Interviewer: The starting design is an antibody Fv, and its target is a pyrin domain-containing protein from Anura, the frogs and toads.

Target: MGKTVQDVMVRALMNLGKTSFKSFKNKLNDWEFKEGYSQIPYRKLEEADEEDVAKFIINYYKESYGIEVTLGILEAIDERQAAENLRTALKTGKNQNILQEYSQL

Starting design: VH: QVQLVQSGAEVKKPGASVKVSCKASGYTFTSYHISWVRQAPGQGLEWMGVIYPGGSARYAQKLQGRVTMTTDTSTSTAYMELRSLRSDDTAVYYCARVPHFALDVWGQGTTVTVSS VL: DIQMTQSPSSLSASVGDRVTITCRASEDIYKIFSWYQQKPGKAPKLLIYAADSLQTGVPSRFSGSGSGTDFTLTISSLQPEDFATYYCQQSFDAPTFGQGTKLEIK

Backbone model:
């Protein structure tokens, strides 16, 4: 069974240490979003855990922009391995979904 | 207002090293990545790597082991050093500021010529 | 590395023409994609970021579209200052550029 972008994102955030997850939320709160997108209210981020944050990102920014925002923040807080792991997981999820689709033909 | 000013042209022999500087002004240097891109004569653009000021760098795999990117946050300056130069390293070297994965402001370029 | 293939490699067009340049990624890069313009002897200039967002100060005759693997830059009515080389770039993974498209006056 393939994994959703949200599932992959939750895993990526859960693999951060406590300090890095706090830095991630702080950077998300300060992020410069492209035109047409709103910030997640600080009040929601303050008490959010990793699952909550991934859900908010997908709800507010959708998959494509949510991925960009997440990768951008991980790199901006110098979590380069976490960003690389997220890229790998997104590629693996795509391959699994493609193989699943072919197996049902 | 946002500006990246690079050091002047260099002529080097094969086997030498070159270090190009990129001084930023008009924005908060520590808030944005700096990327390095080169362009050989008559060729396209080649990404070399990126650094977050005060943080670590990420390098193009082709250049891993030959390139070092650093910053001096007290002078708002980024540096790129390329070692063990070869003739095919002859290029114009650019620095650029990277908000959100795009290179929005570029330095003027530094020509590095590697010849015997 | 993710390969970016631009089409065409060069083209000739007249002032006022509608011009389309395409770029294909070797794998899904979502919308983490940009377009640049470069004139001889000058640094590249950002035109489009996030696949379809126009950079500040860029004329509205430039537009971008696409997601996933197929991306397009459109110039709706070509101007004399638009004759240049255009590059696409993905930044989903280690950034790579397309080989460039040289736009020349017919």
């Amino acid at each position: 069974m393939g994994k959703t972008v949200q599932d992959v994102m939750v895993r990526a955030l859960m693999n951060l240490g406590k300090t890095s997850f706090k830095s991630f939320k702080n950077k998300l709160n300060d992020w410069e979003f492209k035109e047409g997108y709103s910030q997640i209210p600080y009040r929601k981020l303050e008490e959010a855990d990793e699952e909550d944050v991934a859900k908010f990102i997908i709800n507010y920014y959708k998959e494509s922009y949510g991925i960009e925002v997440t990768l951008g923040i991980l790199e901006a807080i110098d979590e380069r391995q976490a960003a690389e792991n997220l890229r790998t997981a997104l590629k693996t999820g795509k391959n699994q979904n493609i193989l699943q689709e072919y197996s049902q033909l | 207002q946002v500006q990246l000013v690079q050091s002047g042209a260099e002529v080097k022999k094969p086997g030498a090293s070159v270090k190009v500087s990129c001084k930023a002004s008009g924005y908060t240097f520590t808030s944005y990545h700096i990327s390095w891109v080169r362009q050989a004569p008559g060729q396209g653009l080649e990404w070399m790597g990126v650094i977050y000021p005060g943080g670590s760098a990420r390098y193009a795999q082709k250049l891993q082991g030959r390139v070092t990117m650093t910053t001096d946050t007290s002078t708002s300056t980024a540096y790129m050093e390329l070692r063990s130069l070869r003739s095919d390293d002859t290029a114009v070297y650019y620095c650029a500021r990277v908000p959100h994965f795009a290179l929005d402001v570029w330095g003027q370029g530094t020509t590095v010529t590697v010849s015997s | 590395d993710i390969q970016m293939t631009q089409s065409p490699s060069s083209l000739s067009a007249s002032v006022g023409d509608r011009v389309t340049i395409t770029c294909r990624a070797s794998e899904d890069i979502y919308k983490i994609f940009s377009w640049y313009q470069q004139k001889p002897g000058k640094a590249p200039k950002l035109l489009i970021y996030a696949a379809d967002s126009l950079q500040t100060g860029v004329p509205s005759r430039f537009s971008g579209s696409g997601s996933g693997t197929d991306f397009t830059l459109t110039i709706s009515s070509l101007q004399p200052e638009d004759f240049a080389t255009y590059y696409c770039q993905q930044s989903f993974d280690a950034p790579t550029f397309g080989q460039g498209t040289k736009l020349e006056i017919k």

How does the antibody sit?

Designer: All the structures and binding outcomes here come from computation, and none from measurement. H: and L: mark the antibody's heavy and light chains, target residues have no prefix, and numbering is sequential along each chain.

The site is mostly helical. H:F101 in CDR-H3 lies against E68, L71, G72 and E75, while L:F92 in CDR-L3 covers L71, R87, L90 and K91. CDR-L1 rests on S64, I67 and E68. Polar contacts surround these: H:R58 pairs with E75 and E84, H:S56 hydrogen-bonds to D78 and R80, and acidic light-chain residues meet K91 and K94.

Interviewer: The first round is H:A57G + L:I32T. Is that a stronger or weaker binder than the start, our baseline?

Designer: Far weaker, by prediction. H:A57 in CDR-H2 only grazes R80, while L:I32 in CDR-L1 leans on E68. The variant has no reliable placement on the target, so its contacts are unknown. Glycine may loosen its loop and threonine offers less nonpolar surface, but their effects can't be separated.

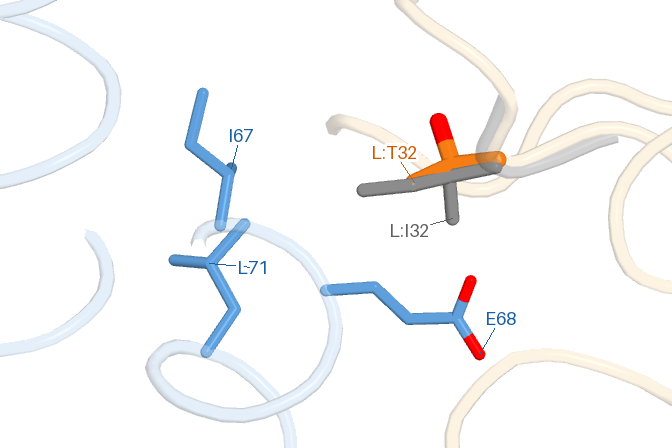
L:I32T overlaid on the baseline's pose, with the old side chain gray, the new one orange, and target residues I67, E68 and L71 blue. Here and below, any dashes link polar atoms that lie close in one sampled model; a bond that most other predictions lack is treated as absent in the text.

Interviewer: How would you categorise H:H100Y + L:F92L: affinity-enhancing, affinity-reducing or affinity-neutral?

Designer: Predicted to be strongly affinity-reducing. In the baseline, H:H100 in CDR-H3 touches E32, and L:F92 adds a backbone hydrogen bond with R87 to its broad packing. No trustworthy arrangement emerges for the variant. Leucine may cover L71 and L90 less fully than a flat ring does, though the larger tyrosine could also be responsible.

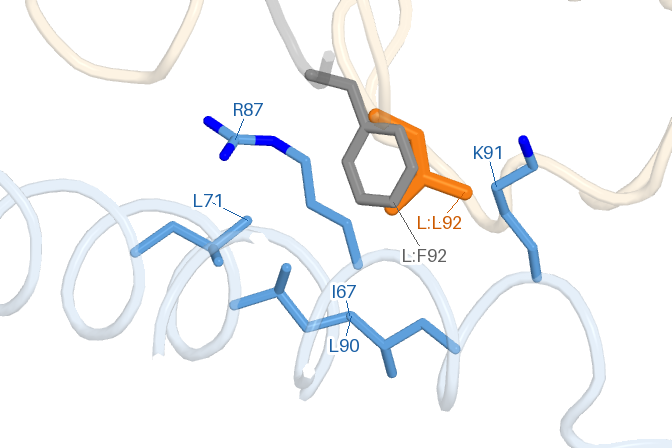
L:F92L beside target residues I67, L71, R87, L90 and K91.

Interviewer: Could H:H33L + L:I32L weaken the interaction?

Designer: Yes, it is predicted to. H:H33 in CDR-H1 lies against E75 and hydrogen-bonds to R80. A leucine side chain cannot make that bond, and here it scarcely reaches E75. L:L32 keeps the contact with E68, so the visible loss points toward the histidine, without proving it.

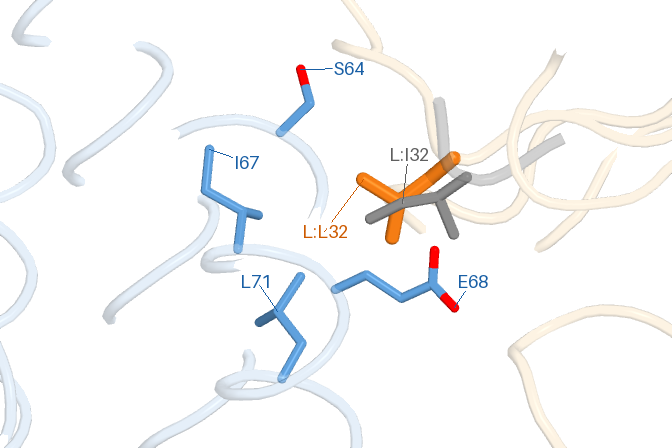
L:I32L near target residues S64, I67, E68 and L71.

Interviewer: Is L:D28P + L:D52S stronger or weaker than the baseline?

Designer: Much weaker, as modelled. L:D28 in CDR-L1 rests against K94 and forms a salt bridge with it, while L:D52 in CDR-L2 only brushes K34. The variant can't be placed with confidence. Both replacements remove a negative charge near a target lysine, and proline also restricts the backbone, so either effect might matter.

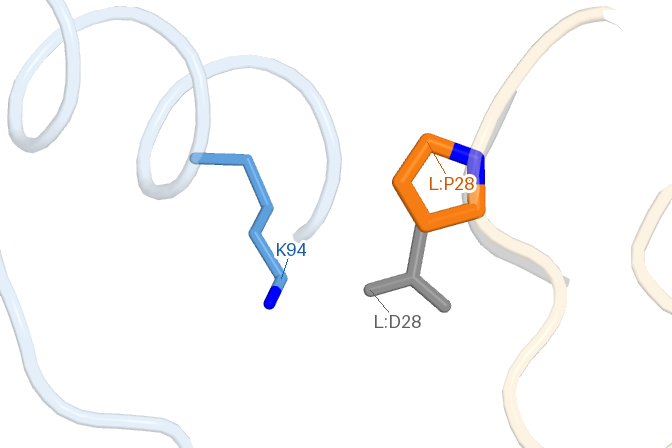
L:D28P overlaid on the baseline's pose, next to target residue K94.

Interviewer: Which category fits H:R58L + H:F101N?

Designer: Affinity-reducing, by a large predicted margin. H:R58 in CDR-H2 bridges to E75 and E84 and lies along R80, and H:F101 covers the helix around G72. The new contacts are uncertain, since no convincing complex appears. Plausibly, leucine forfeits the charge pairing and the small, polar asparagine forfeits the ring's packing.

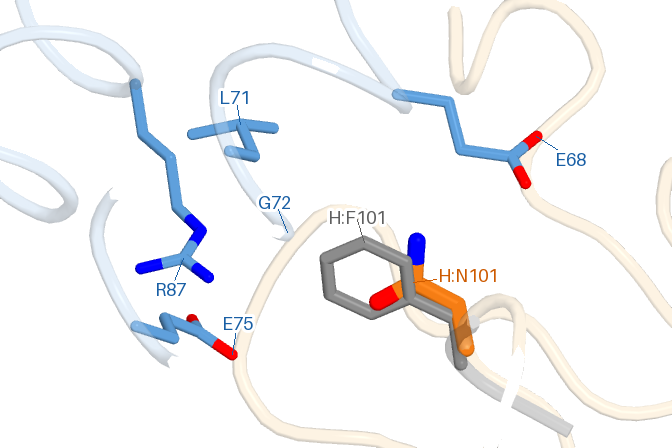
H:F101N overlaid on the baseline's pose, with target residues E68, L71, G72, E75 and R87.

Interviewer: Could H:F101K + H:L103M weaken binding?

Designer: Unlikely; predicted binding stays similar, and the baseline is unchanged. H:K101 loses the ring's contacts with L71 and G72, but still touches E68 and forms a salt bridge with E75, despite the like charge of R87 nearby. Neither residue at H:103 has a lasting target contact. Elsewhere, H:H33 gains A76, H:R58 loses its bridge to E75, and L:F92 comes off K91. It looks like an even trade between packing and charge pairing.

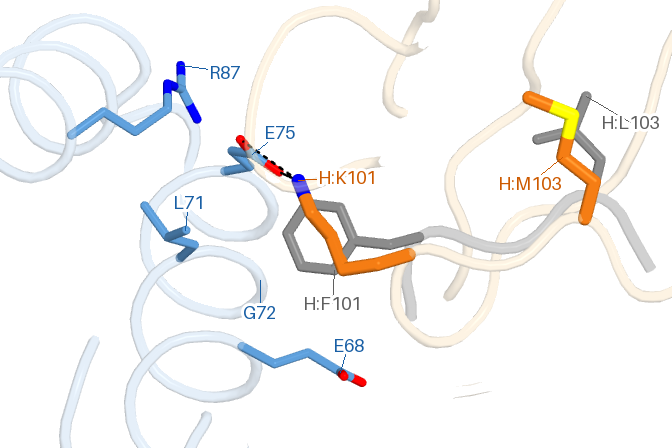
H:F101K + H:L103M with target residues E68, L71, G72, E75 and R87.

Interviewer: And L:I29V + L:K31I, stronger or weaker?

Designer: Stronger in the prediction, so both CDR-L1 replacements enter the baseline. L:K31 touches S64, whereas L:I31 meets both S64 and Y65. A branched nonpolar side chain may suit that tyrosine better than a flexible, charged one. Position L:29 makes no persistent target contact either way, although valine could help by adjusting the loop.

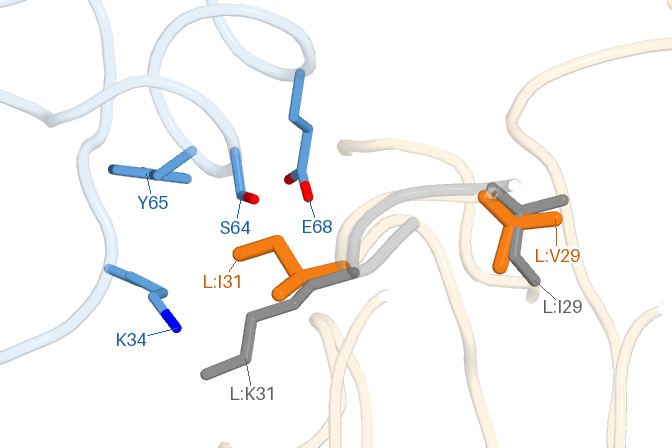
L:K31I + L:I29V with target residues K34, S64, Y65 and E68.

Interviewer: Against that new baseline, how do you categorise L:I31L + L:D93K?

Designer: As sharply affinity-reducing in the modelling. L:D93 in CDR-L3 sits near the like-charged E84 but forms a salt bridge with K91. Lysine might relieve the first problem while repelling K91, and leucine's different branching might disturb the fit against S64 and Y65. Without a dependable structure for the variant, both remain guesses.

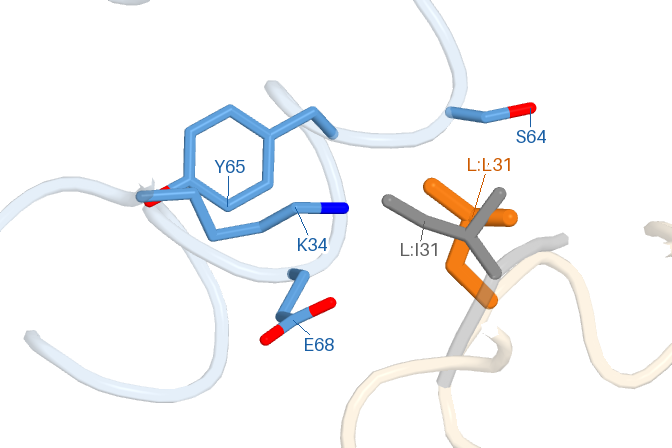
L:I31L near target residues K34, S64, Y65 and E68.

Interviewer: Could L:I31T + L:D52N weaken the interaction?

Designer: Yes, weaker binding is expected. L:T31 keeps S64 but loses Y65. In this baseline L:D52 forms a salt bridge with K34, and the neutral asparagine hardly touches that lysine. Each replacement roughly preserves shape while changing chemistry, which suggests that nonpolar surface at L:31, charge at L:52, or both are useful.

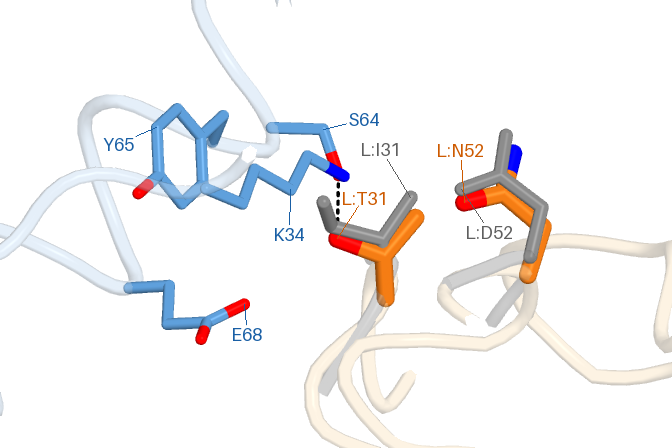
L:I31T + L:D52N with target residues K34, S64, Y65 and E68.

Interviewer: Does H:A57Y + H:F101D make a stronger or weaker binder?

Designer: A far weaker one is predicted, with no well-defined binding position. Aspartate would put negative charge where the ring lies against E68 and E75, so repulsion is plausible, especially as the lysine variant holds level. But tyrosine also adds considerable bulk where H:A57 just skims R80.

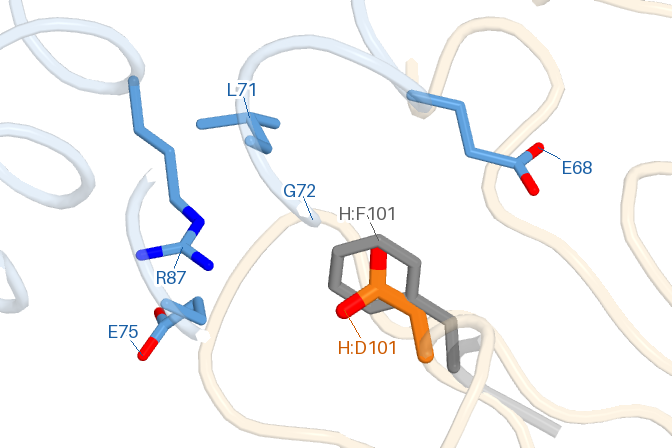
H:F101D among target residues E68, L71, G72, E75 and R87.

Interviewer: What is the category for H:F101W + L:I31F?

Designer: Heavily affinity-reducing, as computed. Both replacements enlarge side chains already in contact, H:F101 with the helix around G72 and L:I31 with S64 and Y65. Crowding at either is a reasonable inference, but the variant's placement is too uncertain to show it.

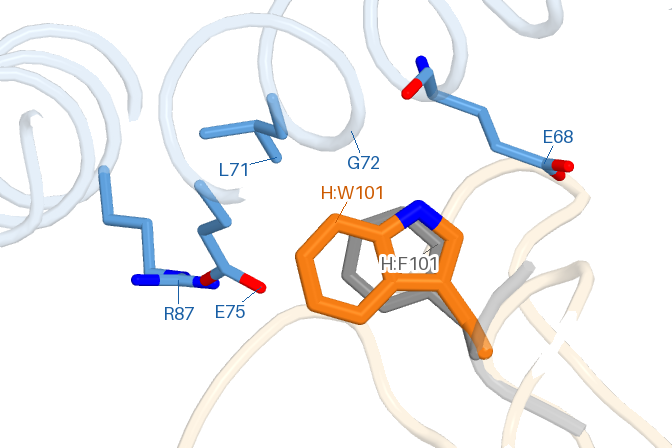
H:F101W overlaid on the baseline's pose, with target residues E68, L71, G72, E75 and R87.

Interviewer: Could H:P53A + H:P99K weaken binding?

Designer: Unlikely; the pair is predicted to strengthen it, and joins the baseline. Neither proline has a steady hold on the target. H:K99 in CDR-H3 now forms a salt bridge with E32, in a target loop, while H:A53 in CDR-H2 stays out of regular contact. Its neighbour H:Y52 gains packing against E75 and R80, though H:H33 and the H:S56 backbone lose their hydrogen bonds to R80. The new charge pair is an attractive explanation, but removing either proline may also let a loop settle differently.

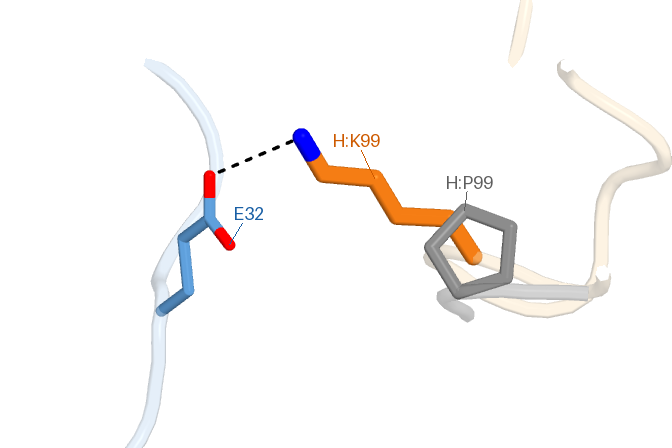
H:P99K beside target residue E32.

Interviewer: From there, is H:G54K + L:I31E stronger or weaker?

Designer: Weaker, according to the prediction. H:K54 in CDR-H2 rests against D78, which glycine only grazes. L:E31 bridges to K34 and stays on S64, adding a backbone hydrogen bond there, and L:A50 gains one to K34. However, the Y65 contact goes, as do the H:S56 bond to D78 and the L:E27 bridge to K91. The new polar contacts apparently don't repay those losses.

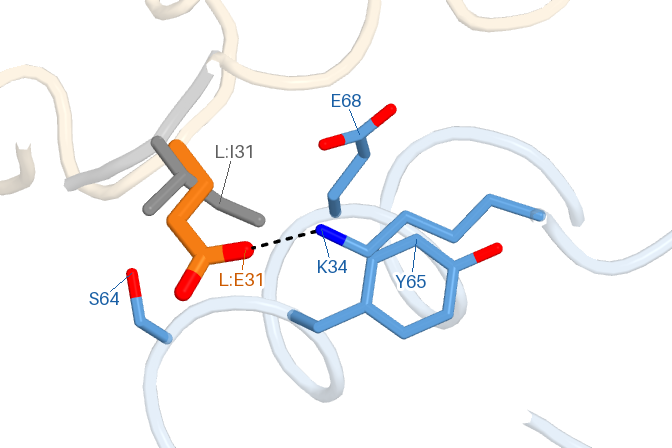
L:I31E near target residues K34, S64, Y65 and E68.

Interviewer: How would you class H:S56N + L:I31D?

Designer: Affinity-reducing, with a large computed drop. H:S56 in CDR-H2 hydrogen-bonds to D78, whereas asparagine only brushes D78 and R80. L:D31 keeps S64 and pairs with K34, but loses Y65 and sits close to the negative E68. Again a bridge to K34 from this position seems insufficient, though the lost serine bond may share the blame.

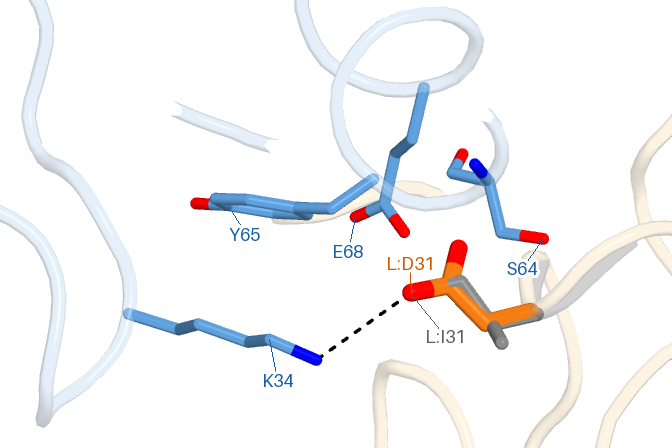
L:I31D near target residues K34, S64, Y65 and E68.

Interviewer: Could H:H33F + L:S53I weaken the interaction?

Designer: Yes, it is expected to weaken it greatly. H:F33 lies against E75 and A76, which the histidine by now hardly reaches. In CDR-L2, isoleucine gives up the L:S53 hydrogen bond to K34 and only skims K34 and E35. Elsewhere, H:Y32 and H:K99 gain contacts with E32, but H:Y52 comes off E75 and R80, and H:R58 switches from E84 to E75. The new ring may displace useful neighbours, or the lost bond to K34 may be the greater cost.

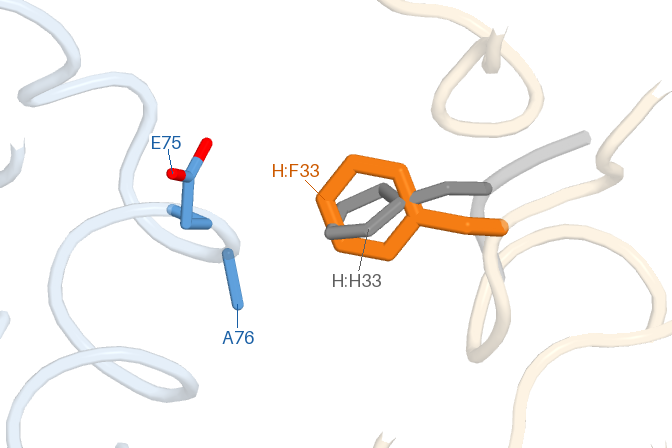
H:H33F beside target residues E75 and A76.

Interviewer: Which design comes out best overall?

Designer: The one carrying L:I29V + L:K31I + H:P53A + H:P99K. It is predicted to bind far better than the start, and its interface is modelled with confidence.

Final design: VH: QVQLVQSGAEVKKPGASVKVSCKASGYTFTSYHISWVRQAPGQGLEWMGVIYAGGSARYAQKLQGRVTMTTDTSTSTAYMELRSLRSDDTAVYYCARVKHFALDVWGQGTTVTVSS VL: DIQMTQSPSSLSASVGDRVTITCRASEDVYIIFSWYQQKPGKAPKLLIYAADSLQTGVPSRFSGSGSGTDFTLTISSLQPEDFATYYCQQSFDAPTFGQGTKLEIK

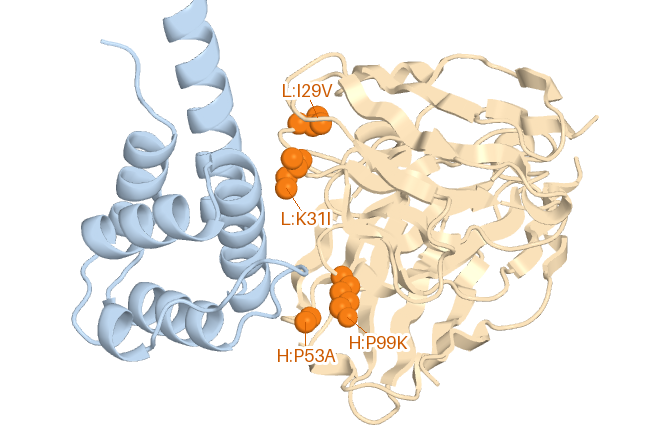
The whole final complex, with the target pale blue, the antibody pale orange, and side chains that differ from the start as orange spheres.

Interviewer: So what does this target want from a binder?

Designer: The predictions favor nonpolar packing on its helices: H:F101 over L71 and G72, L:F92 against L71 and L90, L:Y30 and L:I32 along S64, I67 and E68, and isoleucine at L:31 reaching Y65. Lysine appears tolerable at H:101, where it can pair with E75.

Around that, they favor complementary charges: positive H:K99 and H:R58 for E32 and E84, and negative L:D52 for K34, L:E27 and L:D93 for K91, and L:D28 for K94. Small serines at H:56 and L:53 supply hydrogen bonds to D78 and K34, and H:Y52 covers E75 and R80.

They argue against bigger rings at H:33, H:101 or L:31, acidic residues at H:101 or L:31, shrinking L:F92, and removing the charged partners of the target's lysines. Since every round changes two residues, each single-position lesson is an inference, and a new contact needs weighing against whatever is lost elsewhere.